# Substitutions in a minibinder against BgtE-5929

Target, BgtE-5929 from Blumeria: MRLLRLASIIALHGHLVTVSSYNYYRCLSGVRFPKAKIHLLGTQIRNKADGHRIKYIDIEDGMPIYEFDTQVINNVRHLYLIKANLATEALWVMEEINEVRKYCNPT

Starting minibinder, 68 residues: NPPPTPAERAEIIERIRRRLRRIRRLMREFAAAAAGDSEEARERVEALAIAIEYNLRQLIELFRELLQ

The site combined strand residues of the target (K55 to I59, E67, R77, L79, E96, V100 and R101) with its loop residues K48, N98 and E99. In the starting design, binder helix 1 faced target residues E96 to R101, along with D58 and I59. Helix 2 lay across target Y56 and I57 and reached K48, E67 and R77.

All structures and outcomes here came from computation, and none was measured in an experiment. Each design was made from the best one so far, called the baseline, and compared with it.

## I16→M, A47→N and R57→G

Together, I16→M, A47→N and R57→G gave higher predicted affinity than the starting design and became the baseline. On helix 2, N47 rested against target Y56 as the alanine had, offering the ring a larger, polar side chain. Binder positions 16 and 57 had no lasting contact with the target before or after. The contacts did not explain the gain, and no substitution could be credited alone.

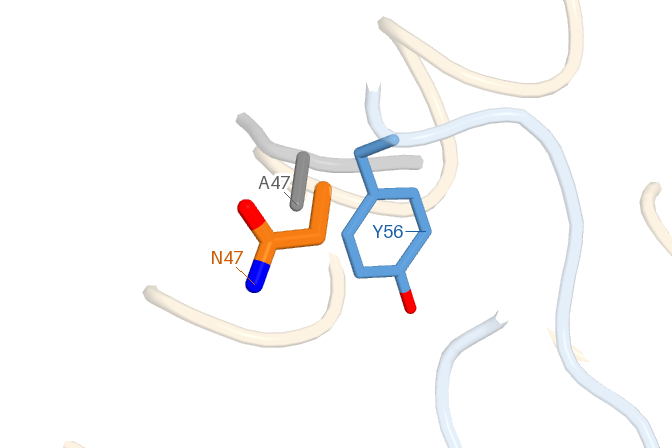
A47→N beside target Y56, with the old side chain in gray, the new one in orange and the target in blue. The close-ups each come from a single predicted structure, whose polar contacts are dashed; the description keeps to bonds found in a majority of the models.

## R19→Q and Y54→N

Predicted affinity was far lower with R19→Q and Y54→N. In the baseline, R19 on helix 1 formed salt bridges with target E96 and E99, while Y54 on helix 2 lay against target I57 and hydrogen-bonded to E67. The variant could not be placed reliably on the target. Losing the positive charge, the aromatic ring or both may have been responsible.

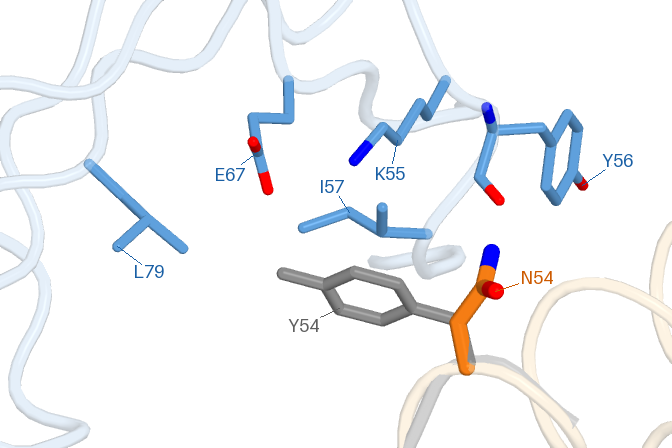
Y54→N laid onto the baseline's pose, with target K55, Y56, I57, E67 and L79.

## E11→Y, R22→K and L26→M

The helix 1 substitutions E11→Y, R22→K and L26→M lowered predicted affinity sharply. E11 had only brushed target N98, and L26 had leaned on target D58. R22 had made a salt bridge with target E96 and a hydrogen bond to the backbone of E99. Lysine keeps the charge but lacks arginine's broad array of hydrogen-bond donors, which may have mattered here. The new binding geometry was too uncertain to confirm this, and the other substitutions could have contributed.

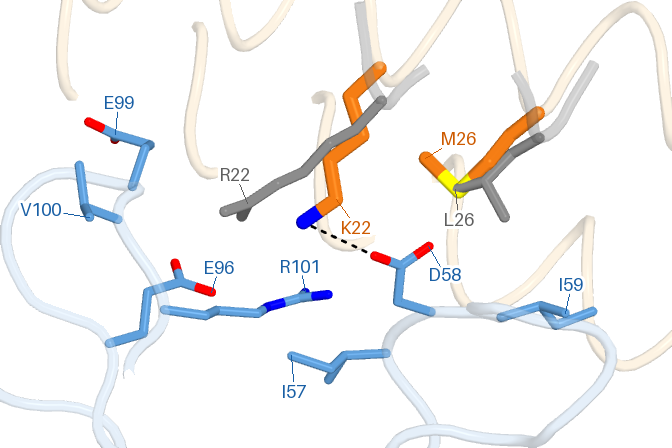
R22→K and L26→M with target I57 to I59, E96 and E99 to R101.

## A51→N and Y54→W

A design with A51→N and Y54→W had much lower predicted affinity. On helix 2, A51 had nestled against target Y56 and I57, a turn away from Y54. No dependable model of the new complex emerged. Asparagine may have been too large or polar for the alanine's place, and tryptophan lacks the hydroxyl with which Y54 probably bonded to target E67.

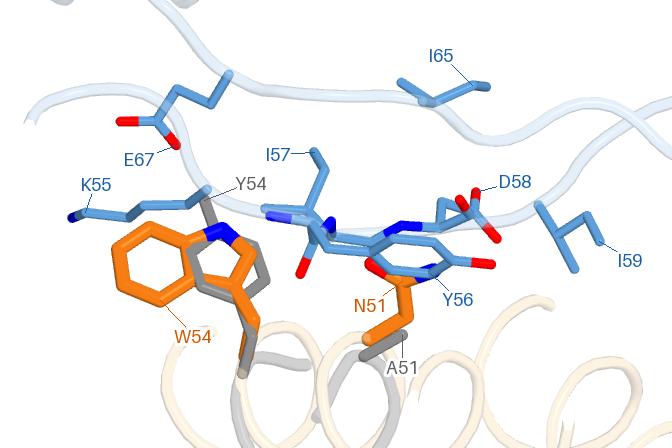
Y54→W and A51→N laid onto the baseline's pose, with target K55 to I59, I65 and E67.

## N55→L and L62→R

Combining N55→L with L62→R on helix 2 left predicted affinity far below the baseline. Binder N55 had hydrogen-bonded to the backbone of target I57, which a leucine side chain cannot do. L62 had only grazed target E99. An arginine there might in principle pair with the glutamate, but the variant's position on the target was unresolved, so its contacts could not be read.

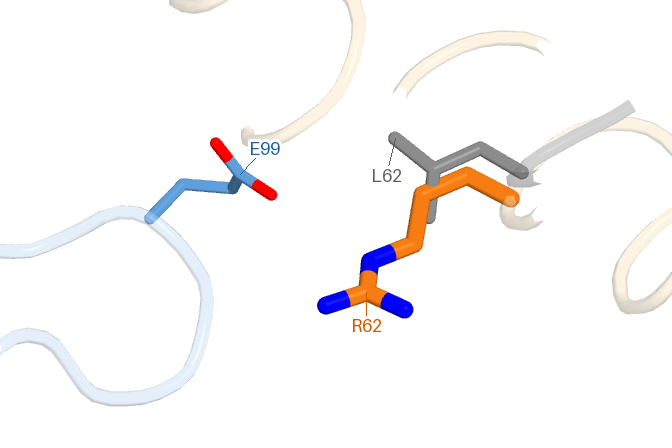
L62→R near target E99.

## R15→K and R25→H

With R15→K and R25→H on helix 1, predicted affinity was much lower. K15 stayed against target N98 and E99 and hydrogen-bonded to N98, but lost the salt bridge to E99. H25 only skimmed target I59, whereas R25 had bonded to its backbone and paired with target D58. Binder R22 gained a salt bridge to target E99, while R19 stopped packing against that residue. The lost charge pairs were a plausible cause, though their shares could not be separated.

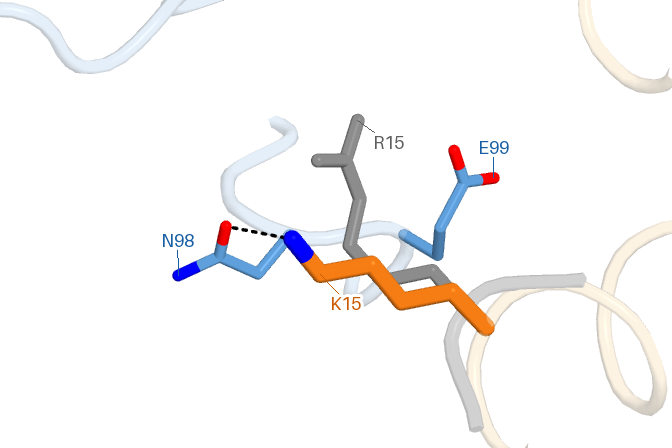
R15→K with target N98 and E99.

## R25→K

On its own, R25→K raised predicted affinity, and it was carried forward. Lysine preserved the salt bridge with target D58 and the hydrogen bond to the I59 backbone, and it added packing against I59. Like the arginine, it lay near the positive charge of target R101. The slimmer side chain may have fitted this spot better while supplying the same polar contacts.

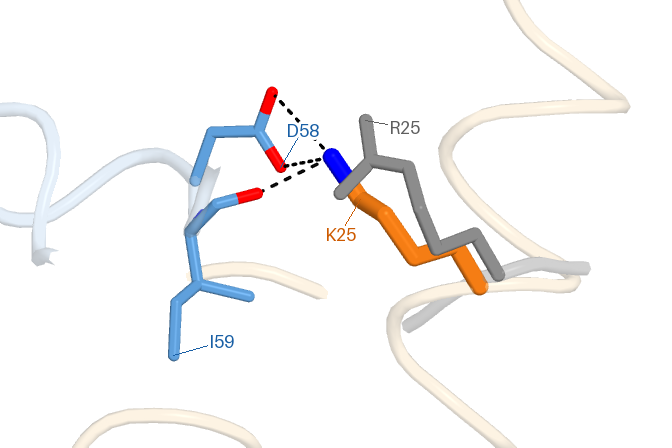
R25→K with target D58 and I59.

## K25→A

K25→A gave lower predicted affinity, so the lysine stayed. Alanine made no persistent contact with the target, giving up the salt bridge to D58 and both the hydrogen bond and the packing at I59. This suggested that the lysine's contacts were useful in this baseline.

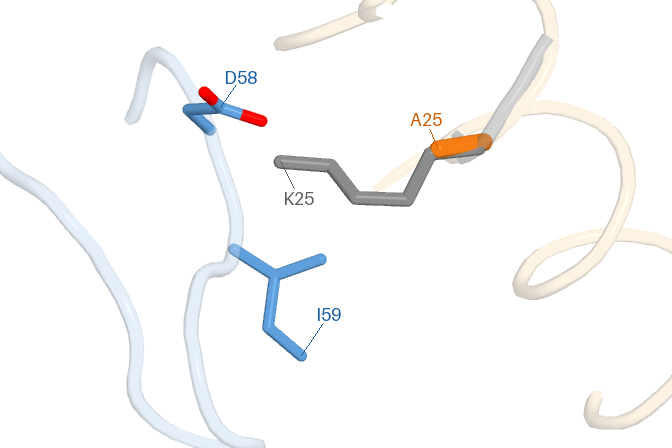
K25→A with target D58 and I59.

## R44→L and Q58→M

Predicted affinity was higher with R44→L and Q58→M, and both helix 2 substitutions entered the baseline. Binder Q58 had hydrogen-bonded to target R77, and M58 packed against it instead, as a flexible nonpolar chain can along an arginine. Position 44 stayed peripheral, with leucine lightly touching target Y56 as well as I59. Elsewhere, binder Y54 gained packing against target E67, and K25 lost its packing against target I59. Either substitution could have supplied the gain.

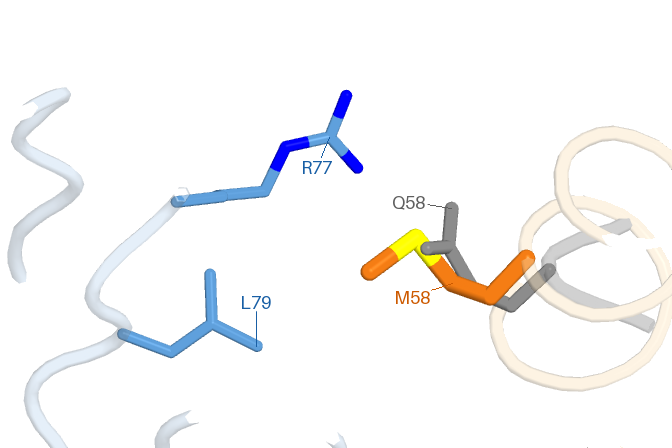
Q58→M with target R77 and L79.

## A51→V

The single substitution A51→V lowered predicted affinity. Valine reached target D58 and I59 in addition to Y56 and I57, and binder L48 also settled against I59. On helix 1, however, K25 lost its salt bridge to target D58 and its bond to the I59 backbone, and L26 no longer packed against D58. The branched side chain appeared to gain local contact at the expense of the neighbouring helix's fit.

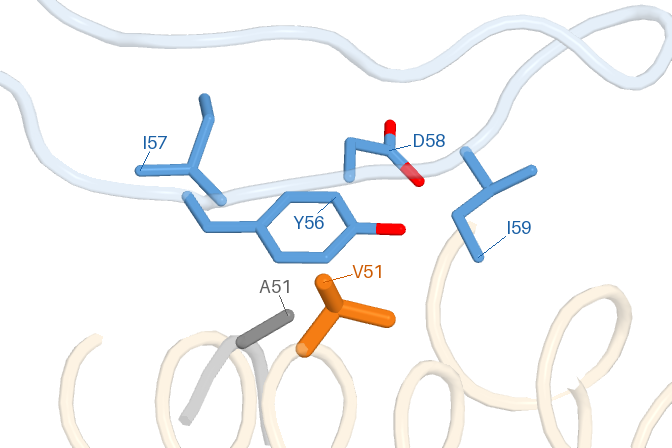
A51→V with target Y56, I57, D58 and I59.

## R19→N and A51→G

Pairing R19→N with A51→G produced far lower predicted affinity. The short, neutral N19 had no stable contact where arginine had bridged target E96 and E99. G51, lacking alanine's methyl group, kept only a faint touch on target Y56 and I57, and binder Y54 lost its packing against target K55. Both helices gave up contacts, so the drop could not be assigned to one substitution.

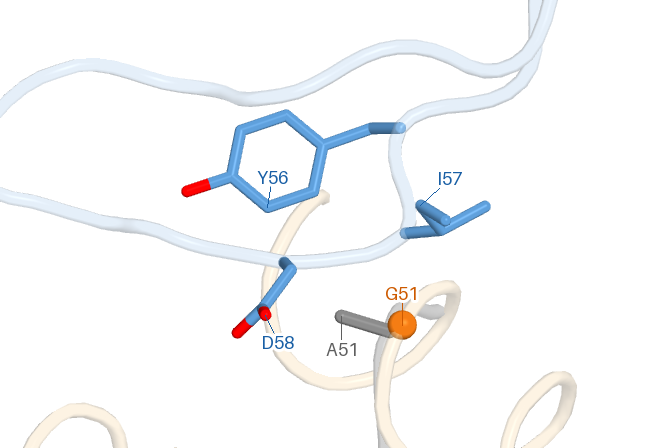
A51→G with target Y56, I57 and D58.

## I50→L

I50→L left predicted affinity about the same and was not kept. On helix 2, the isoleucine had made glancing contact with target K55 and Y56, and leucine did so with Y56 alone. Exchanging similar hydrophobic side chains at the rim of the interface seemed to matter little.

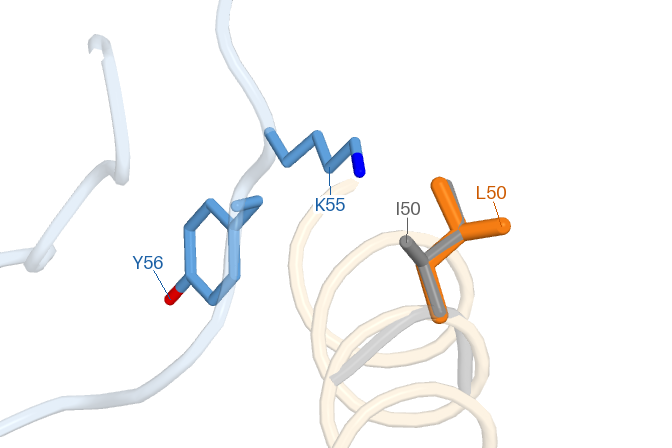
I50→L with target K55 and Y56.

## V45→A

Predicted affinity was essentially unchanged by V45→A, and the baseline retained valine. Neither side chain at this helix 2 position engaged the target consistently. Binder L48 picked up packing against target I59 without evident benefit.

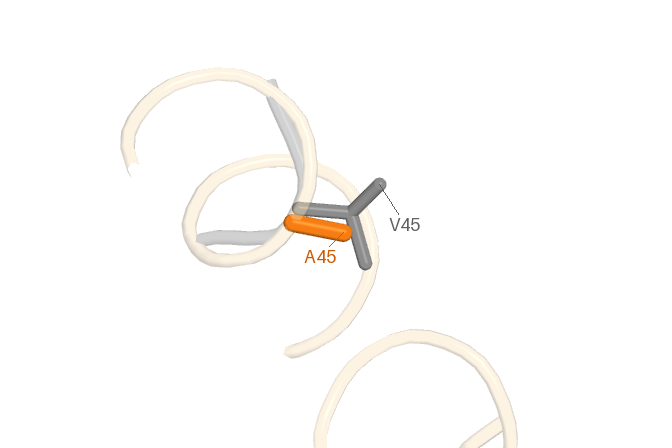
V45→A, with no target residue close enough to be drawn.

## E29→Y and N55→V

E29→Y together with N55→V made predicted affinity much lower. E29 on helix 1 had rested on target I59, and binder N55 had bonded to the backbone of target I57. The modelled placement of the variant was too doubtful to interpret. Valine, like the earlier leucine, could not supply the side-chain hydrogen bond at position 55. That was a plausible common cause, although each design also carried another substitution.

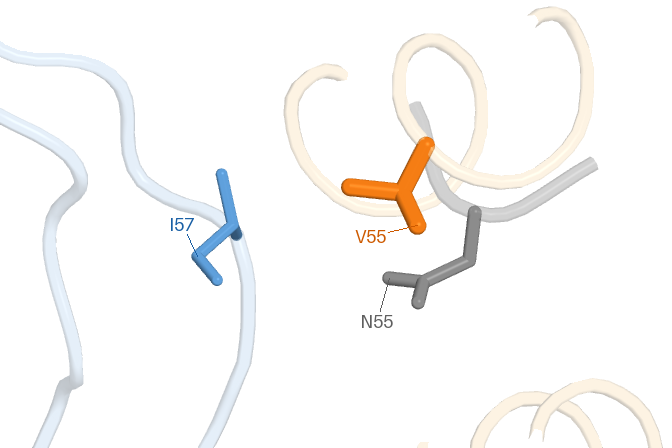
N55→V laid onto the baseline's pose, with target I57.

## K25→N and I50→M

The design with K25→N and I50→M roughly matched the baseline in predicted affinity and was not adopted. M50 made only marginal contact with target Y56. N25 just reached target I59, without lysine's backbone hydrogen bond or its salt bridge to D58. The contacts did not explain why this loss was tolerated when K25→A was not. Methionine may have compensated, or the lysine may have mattered less in this later baseline.

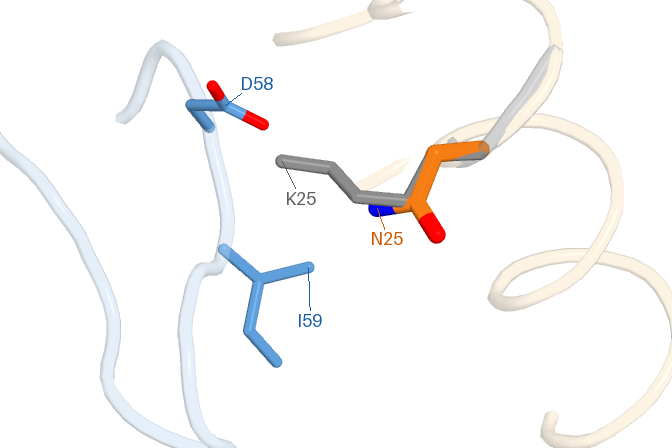
K25→N with target D58 and I59.

## R15→L

R15→L resulted in far lower predicted affinity. Leucine still lay against target N98 and E99 but could not form the salt bridge with E99. The effect spread along helix 1: R18 lost its hydrogen bond to the backbone of target N98 and its packing against V100, and R19 lost its packing against E99. Nonpolar contact apparently could not replace arginine beside this polar loop.

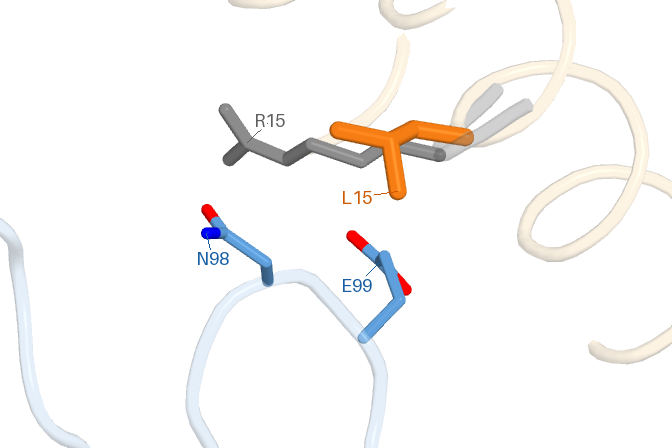
R15→L with target N98 and E99.

## R15→N

Predicted affinity was lower with R15→N, and arginine was retained. Asparagine packed against target E99 but lost the salt bridge and the packing at N98. Binder R18 lost its packing against target V100, while R22 gave up its E96 salt bridge and E99 packing and leaned on target R101. A polar residue may have suited the loop better than leucine did, but the contacts did not clearly account for the smaller penalty.

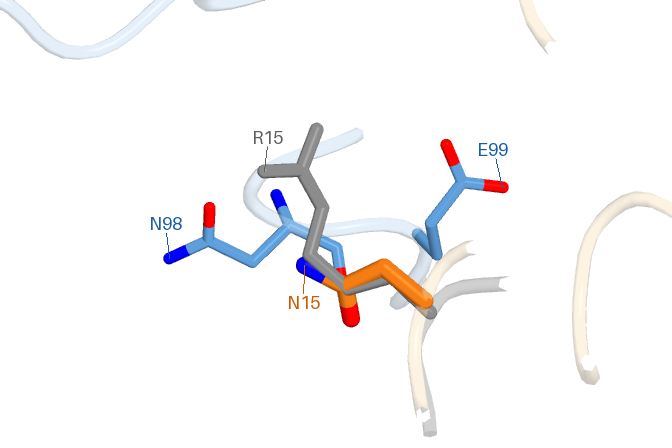
R15→N with target N98 and E99.

## The final design

The best design carried I16→M, R25→K, R44→L, A47→N, R57→G and Q58→M. Its predicted affinity was far higher than that of the start, and its interface was modelled with confidence.

Final sequence: NPPPTPAERAEIIERMRRRLRRIRKLMREFAAAAAGDSEEARELVENLAIAIEYNLGMLIELFRELLQ

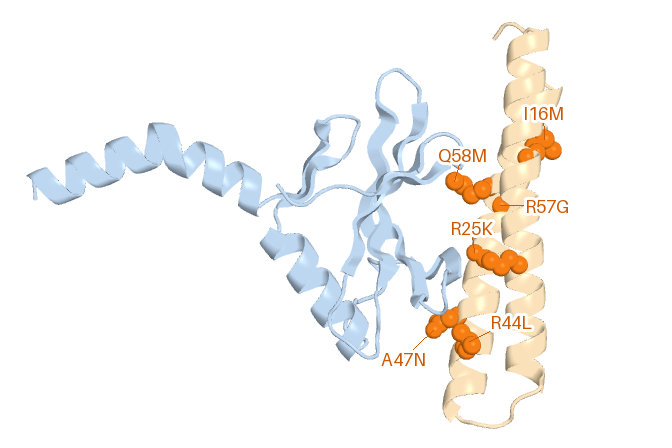
The whole final complex, with the target in pale blue, the binder in pale orange and the side chains that differ from the start as orange spheres.

## What this target wants from a binder

The predictions favored arginines at binder positions 15, 18, 19 and 22, facing the acidic patch around target E96 and E99. The evidence was most direct for R15, where leucine and asparagine each lowered predicted affinity. R19 and R22 were replaced only alongside other substitutions, and R18 was never varied. At position 25, facing target D58 and I59, lysine was favored over arginine and alanine, although asparagine was tolerated together with I50→M.

On helix 2, the predictions favored a small alanine at 51 against target Y56 and I57. Combined substitutions also supported keeping tyrosine at 54 for target I57 and E67, and asparagine at 55 for the I57 backbone. Binder N47 against target Y56 and M58 against target R77 belonged to favorable combinations, while positions 45 and 50 tolerated conservative changes.

The changes to avoid were those that stripped arginines from the acidic patch, added bulk at binder position 51, or removed the hydrogen-bonding groups at 54 and 55.